Editing a minibinder against bacterial thioredoxin

The binder covers a largely nonpolar patch of bacterial thioredoxin, formed by a strand, a helix and the adjoining loops.

Target sequence: MTTRDLTAAQFNETIQSSDMVLVDYWASWCGPCRAFAPTFAESSEKHPDVVHAKVDTEAERELAAAAQIRSIPTIMAFKNGKLLFNQAGALPPAALESLVQQLKAYEVEAGEATTQNGRAQQA

Starting binder sequence: SGGNFFMEIDADPDLSEEEKEALMHLIAAVQFPGPKSKNAKKGVKAIKKLSKKQRKRIAKALRKVIKDDPEAQEEFKDLIREILR

Here is the predicted structure of the unmutated complex.
């Protein structure tokens, strides 16, 4: 198991310092979140090059509010600090695998302001 | 961002696991930002390797999950046509 629990204090540094990050926003009272957790954990073992982060929305209420989380689970994907995917609801294993593959294949287009991890930005 | 089409597809009793996987890959390719037409073409190509009967089931399922989402209907209309061609 290679998932990471993130606090608000760790969140921005993790997003900015990691190439690819998936975030699972969850809470212990959320049945669908608990059902999704094994899928997310299995993905973290298959894809060690992608950070698999978990945010407990009960412990991190301000972070969840700032991220505009309105239902859980919510899955977000970041590459080079850029938010590329934001969807409420759990993902079946094949959908999560497809998300990881799309994230890995994503390329920054000329003229985008997408390099927040130290590459030149295009405003 | 549309609805969570993935869970609806996963629950569809009329699709095999192979058909569900192929459709989920196409939807992920369309919903991800960047060069959608290139990624979507790869997804359609993979679906077209399936039998005509399987492709009809996939198109029916896709139409069902997007039926109340006009933006998704516009996004997928040409892809559905290509799947069935």
């Amino acid at each position: 198991m290679t998932t990471r629990d993130l606090t608000a204090a760790q969140f921005n540094e993790t997003i900015q310092s990691s190439d690819m990050v998936l975030v699972d926003y969850w809470a212990s009272w959320c049945g669908p979140c608990r059902a999704f957790a094994p899928t997310f954990a299995e993905s973290s073992e298959k894809h060690p090059d992608v950070v698999h982060a978990k945010v407990d929305t009960e412990a991190e209420r301000e972070l969840a509010a700032a991220a505009q989380i309105r239902s859980i689970p919510t899955i977000m994907a970041f590459k080079n600090g850029k938010l590329l995917f934001n969807q409420a609801g759990a993902l079946p294993p094949a959908a999560l695998e497809s998300l990881v593959q799309q994230l890995k294949a994503y390329e920054v287009e000329a003229g985008e302001a997408t390099t927040q991890n130290g590459r030149a930005q295009q405003a | 961002s549309g609805g969570n089409f993935f869970m609806e597809i996963d629950a569809d009793p009329d699709l095999s696991e192979e058909e569900k996987e192929a459709l989920m890959h196409l939807i992920a390719a369309v919903q991800f930002p960047g060069p959608k037409s290139k990624n979507a073409k790869k997804g359609v190509k993979a679906i077209k390797k399936l039998s005509k009967k399987q492709r009809k089931r996939i198109a029916k399922a896709l139409r069902k999950v997007i039926k109340d989402d006009p933006e998704a209907q516009e996004e997928f209309k040409d892809l559905i046509r290509e799947i069935l061609r």

The target's strand runs through Leu84 to Gln87, a loop carries Ala90 to Pro92, and the helix presents Ala94, Ala95, Ser98, Leu99 and Gln102, with Tyr106 just beyond. The 85-residue binder meets them with its first two helices and the loop after helix 2. Below, residues numbered 84 or higher are always the target's, and the rest are the binder's.

Every structure and verdict here comes from computation, not measurement. Each variant is built from and compared with the incumbent, the best design so far.

1. Q: What happens with F6E+M24I+P33V, which alters helix 1, helix 2 and the loop? A: The calculation strongly disfavors it. Phe6 originally lies against the target's Gln87, Leu91, Pro92 and Ala95, Met24 against Pro92, Ala94 and Ala95, and Pro33 against Leu84. The variant has no reliable placement. Burying a charged glutamate may be costly, but the three edits cannot be separated.

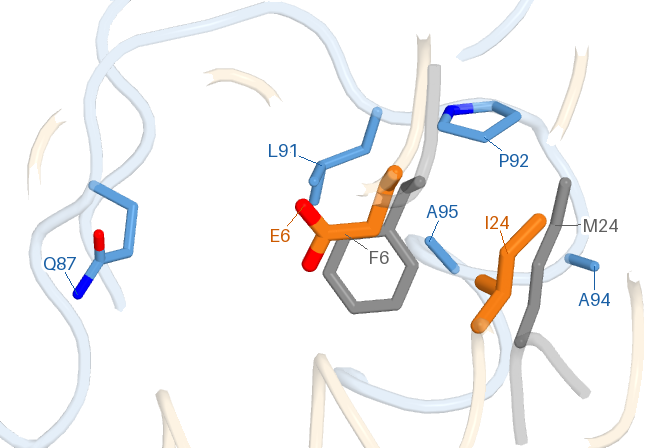
F6E and M24I near the target's Gln87, Leu91, Pro92 and Ala95, with old side chains gray, new ones orange and target residues blue. Each close-up shows one of several predicted models, with close polar atoms joined by dashes; the discussion ignores those that don't recur across predictions.

2. Q: How does the loop edit F32L fare? A: It is expected to reduce affinity. Phe32 spans the target's Leu84, Phe85, Leu99, Gln102, Leu103 and Tyr106. The smaller leucine keeps only Leu84, Gln102 and Tyr106, and a new hydrogen bond from His25 to Gln102 apparently cannot repay the lost packing.

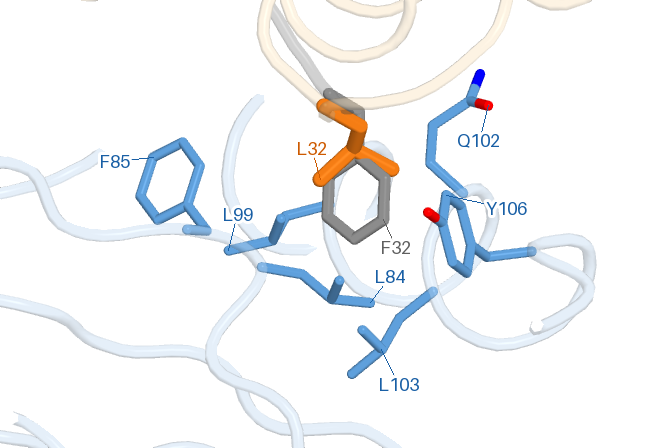
F32L among the target's Leu84, Phe85, Leu99, Gln102, Leu103 and Tyr106.

3. Q: What about S1N+M24T+N39H, at the amino terminus and in helices 2 and 3? A: This variant is heavily disfavored, and its position on the target is uncertain. Ser1 has no stable contact and Asn39 only grazes Gln102, so suspicion falls on the short, polar threonine replacing Met24 over Pro92, Ala94 and Ala95.

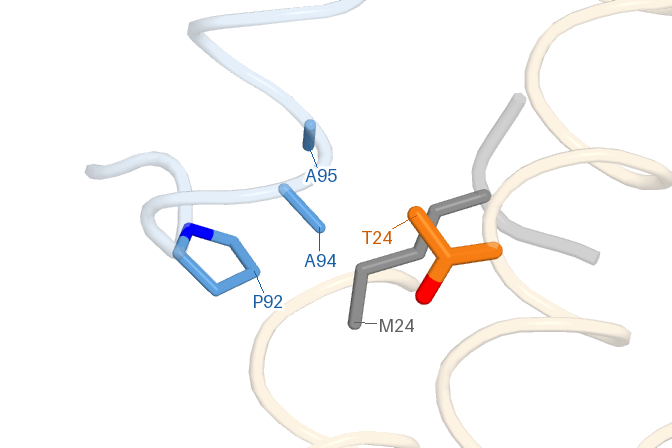
M24T beside the target's Pro92, Ala94 and Ala95.

4. Q: What does P33L do in the loop? A: The calculation disfavors it. Pro33 rests on the target's Leu84, whereas leucine meets Tyr106. His25 gains contact with Gln102, but Ala28 leaves Ser98. Proline restricts its own backbone, so replacing it may loosen a useful loop shape.

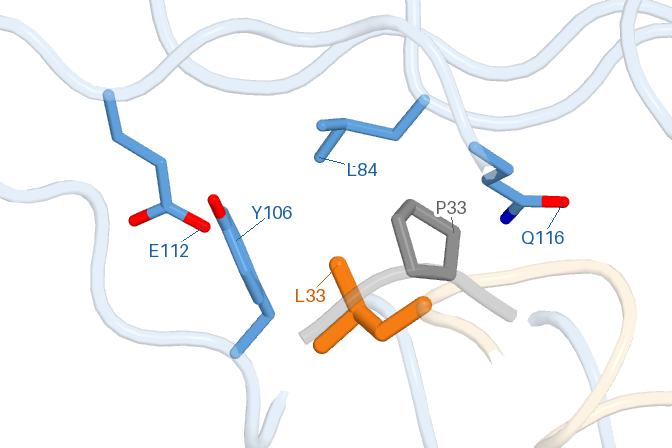
P33L with the target's Leu84 and Tyr106.

5. Q: How does M24F in helix 2 compare? A: It is expected to enhance affinity greatly, and becomes the incumbent. Phenylalanine covers the same Pro92, Ala94 and Ala95 as methionine, while the backbone of Pro33 gains a hydrogen bond to Tyr106. A broad, rigid ring probably fits these small nonpolar residues better than a flexible chain does.

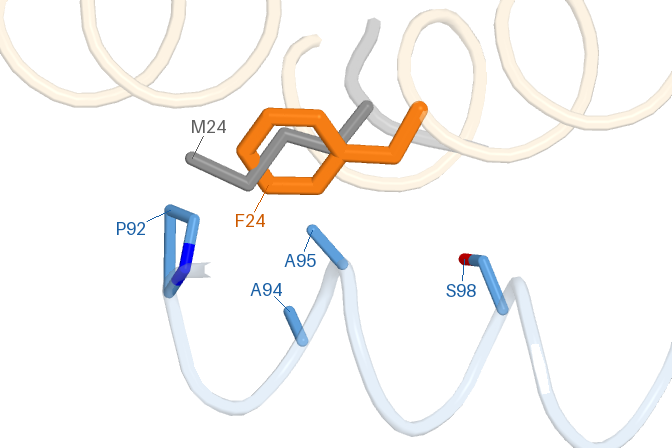
M24F beside the target's Pro92, Ala94, Ala95 and Ser98.

6. Q: What follows from A28V, one turn along helix 2? A: The calculation favors it, and it is carried forward. Ala28 only brushes the target's Gln102, while valine settles against Phe85, Leu99 and Gln102. Its extra methyl groups seem to fill space between the target's strand and helix.

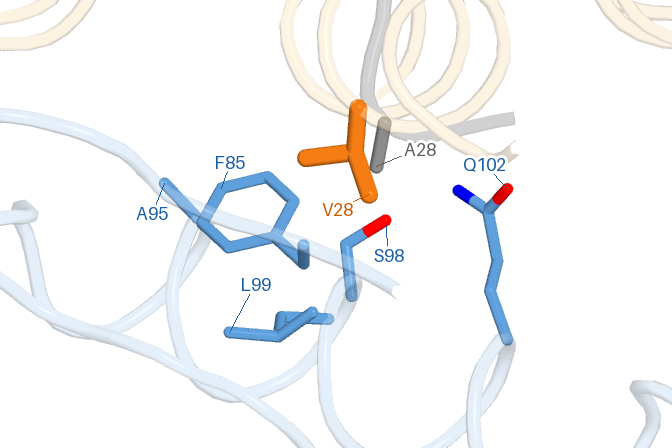
A28V with the target's Phe85, Leu99 and Gln102.

7. Q: What is the effect of F32D in the loop? A: A large drop in affinity is expected. Phe32 occupies the patch around the target's Leu84, Phe85, Leu99 and Tyr106, and with aspartate no dependable complex emerges. A short, charged side chain would give up both nonpolar packing and favorable contact with water to sit there.

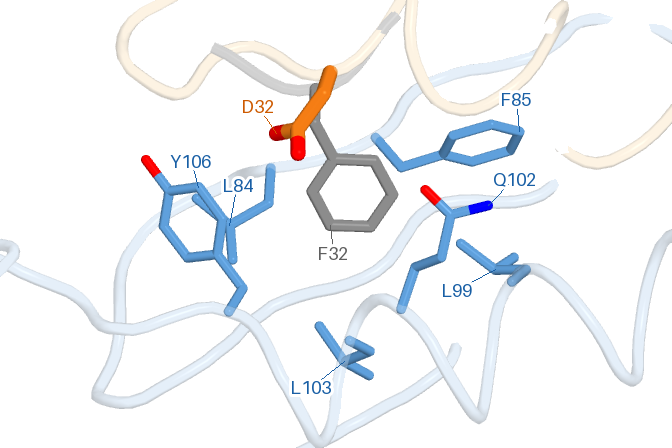
F32D, overlaid on the earlier design's pose, near the target's Leu84, Phe85, Leu99 and Tyr106.

8. Q: How does F6Y+A28's successor edit V28I+F32L fare across both helices and the loop? A: F6Y+V28I+F32L is favored and becomes the incumbent. Tyr6 keeps the contacts of Phe6 and adds Phe85, while Ile28 adds Ala95 and Ser98 to those of valine. Leu32 retains only Leu84 and Tyr106. Since F32L alone is disfavored in variant 2, the helix edits plausibly outweigh it, though neither is isolated.

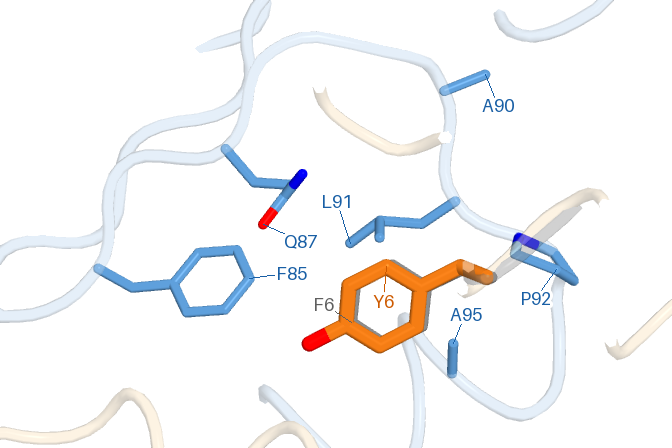
F6Y among the target's Phe85, Gln87, Leu91, Pro92 and Ala95.

9. Q: What comes of D10S+A29M+L32K, in the same three segments? A: The calculation strongly disfavors it and finds no convincing arrangement. In the incumbent, Asp10 touches the target's Pro92, Ala29 skims Gln102, and Leu32 lies against Leu84 and Tyr106. Lysine's charge beside that nonpolar pair is one possible cause.

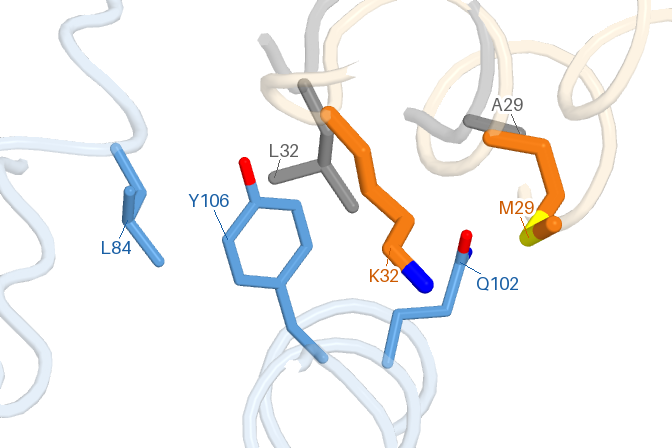
L32K and A29M, overlaid on the earlier design's pose, near the target's Leu84, Gln102 and Tyr106.

10. Q: And N4D+F24Y+Q31V, in helices 1 and 2? A: Affinity is expected to fall. Residue 4 stays marginal, shifting from Gln87 to Ala88, and Tyr24 keeps the partners of Phe24. Val31 still meets Phe85 but cannot make glutamine's hydrogen bond to Gln87. Tyr6 bonds to Gln87 instead and leaves Ala95, Leu32 leaves Tyr106, and Glu21 reaches Ala94. The losses may outweigh the gains.

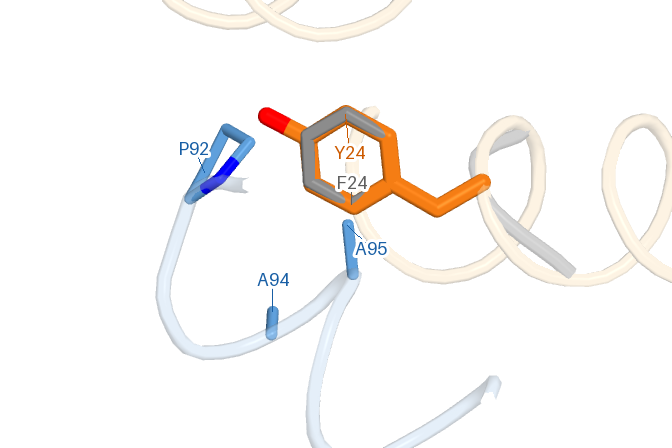
F24Y beside the target's Pro92, Ala94 and Ala95.

11. Q: What does the loop edit L32V bring? A: It is strongly disfavored. Valine keeps the target's Leu84 and Tyr106 and even adds Phe85, but Pro33 loses both its packing and its backbone hydrogen bond with Tyr106. The shorter side chain, branched near the backbone, may shift the loop at its neighbor's expense.

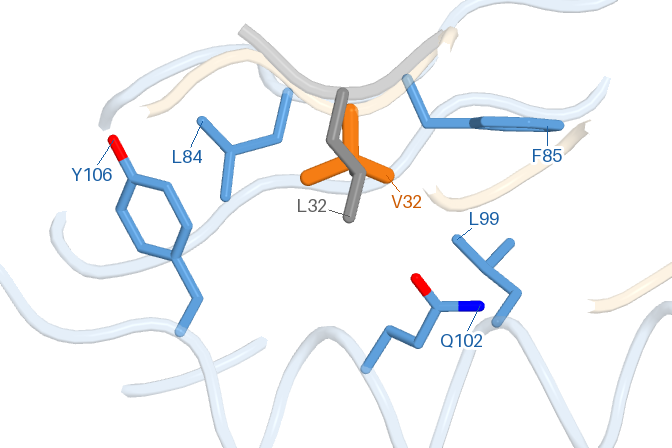
L32V with the target's Leu84, Phe85 and Tyr106.

12. Q: How does G3S+F24Y+L32K do, altering the amino-terminal stretch, helix 2 and the loop? A: The calculation disfavors it. Residue 3 still grazes Gln87, and residue 24 keeps its contacts. Lys32 trades Leu84 and Tyr106 for a hydrogen bond to Gln102, while Gln31 leaves Phe85 and Pro33 leaves Tyr106. The loop's lost packing is a likely cost.

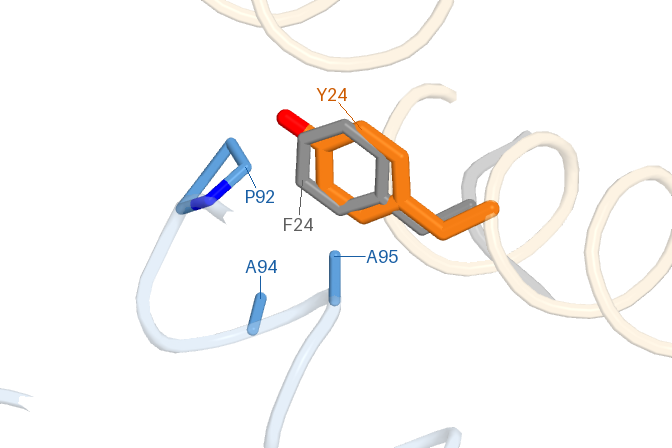
F24Y near the target's Pro92, Ala94 and Ala95.

13. Q: What does F24Y do alone? A: Predicted affinity is essentially unchanged, and the incumbent keeps Phe24. Either ring covers the target's Pro92, Ala94 and Ala95, and Glu21 gains contact with Ala94. The hydroxyl appears tolerated, which suggests that the accompanying edits account for variants 10 and 12.

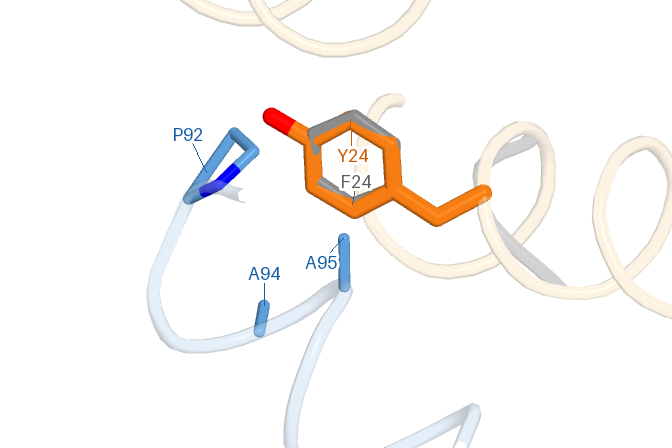
F24Y with the target's Pro92, Ala94 and Ala95.

14. Q: What about H25T+A29L+L32Y, in helix 2 and the loop? A: It is expected to reduce affinity. Thr25 touches Gln102 without the backbone hydrogen bond of His25, and residue 29 remains peripheral. Tyr32 keeps leucine's partners, adds Gln102 and hydrogen-bonds to the backbones of Gln102 and Leu103. Met7 gains Leu91, but Ile28 loses Ala95 and Pro33 loses packing against Tyr106. These mixed changes do not clearly explain the result.

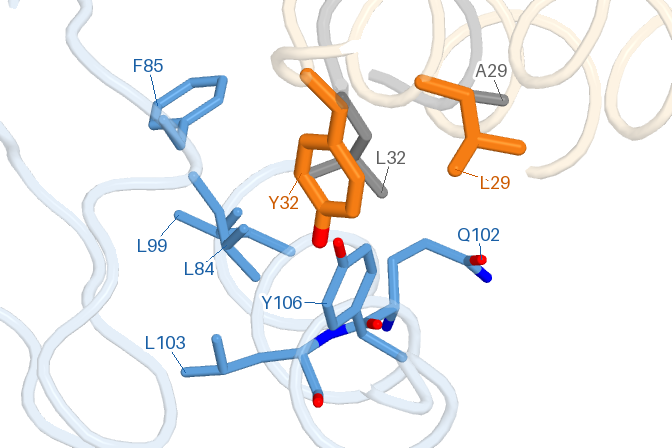
L32Y and A29L near the target's Leu84, Gln102, Leu103 and Tyr106.

15. Q: How does helix 2 take F24L+I28F+A29E? A: The variant is heavily disfavored, with no trustworthy placement. It removes the ring over the target's Pro92, Ala94 and Ala95, enlarges the residue against Phe85 and Leu99, and puts a charge near Gln102. Any of these could contribute.

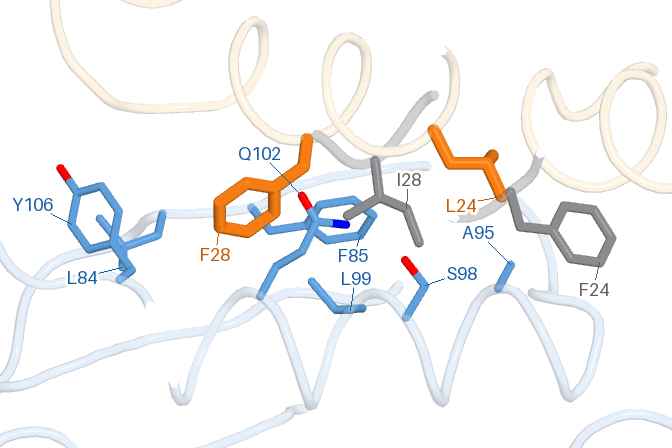
I28F and F24L with the target's Phe85, Ala95, Ser98, Leu99 and Gln102.

16. Q: What results from Y6R+D10S+I28F, in helices 1 and 2? A: Affinity is expected to fall sharply. No credible complex forms to replace the contacts of Tyr6 around Leu91, Asp10 at Pro92 and Ile28 around Leu99. Arginine may suit the nonpolar surface poorly, and Phe28, shared with variant 15, may be too bulky, but neither is tested alone.

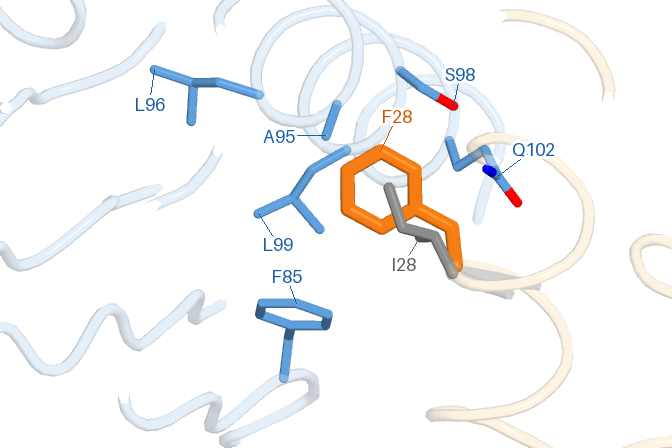
I28F, overlaid on the earlier design's pose, near the target's Phe85, Ala95, Leu99 and Gln102.

17. Q: What does I28L, a swap of isomers in helix 2, do? A: The calculation disfavors it. Leucine keeps the target's Phe85, Ser98 and Leu99 but loses Ala95 and Gln102, while Gln31 leaves Phe85 and Leu32 leaves Tyr106. With size unchanged, the position of the branch appears to matter.

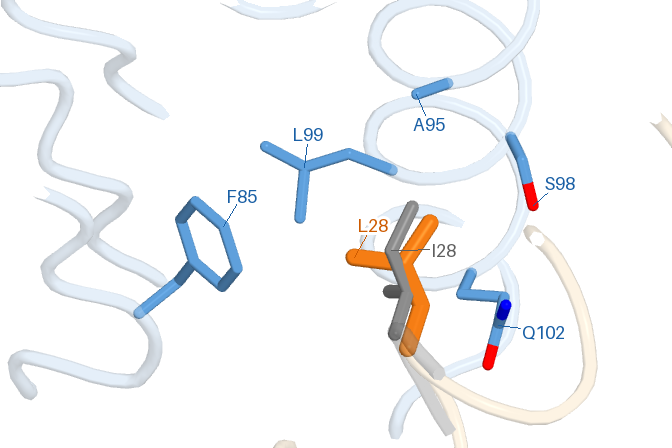
I28L among the target's Phe85, Ala95, Ser98, Leu99 and Gln102.

The best design overall is variant 8, which carries F6Y+M24F+A28I+F32L relative to the start. It is strongly favored over the starting binder, and its interface is predicted with confidence.

Final binder sequence: SGGNFYMEIDADPDLSEEEKEALFHLIIAVQLPGPKSKNAKKGVKAIKKLSKKQRKRIAKALRKVIKDDPEAQEEFKDLIREILR

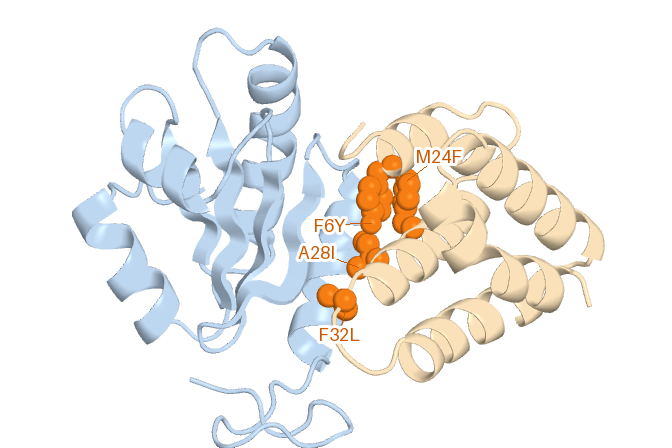
The final complex, with the target pale blue, the binder pale orange and side chains that differ from the start as orange spheres.

For this target, the predictions favor closely fitted nonpolar side chains at binder positions 6, 24, 28 and 32. They favor an aromatic ring at 24, phenylalanine or tyrosine, over the target's Pro92, Ala94 and Ala95, and the best design keeps another at 6, beside Phe85 and Leu91. Position 28 does best with branching near the backbone: valine is preferred to alanine, and isoleucine to leucine. At 32, against Leu84 and Tyr106, single edits favor phenylalanine over leucine and leucine over valine, although the best design carries leucine. Met7 and Asp10 add packing at Pro92, while His25, Gln31 and Pro33 supply modelled hydrogen bonds.

The predictions argue against aspartate or valine at 32 and leucine at 28 or 33. Less certainly, because the evidence comes from combined edits, they also discourage charge at 6, smaller nonaromatic residues at 24, phenylalanine at 28 and lysine at 32.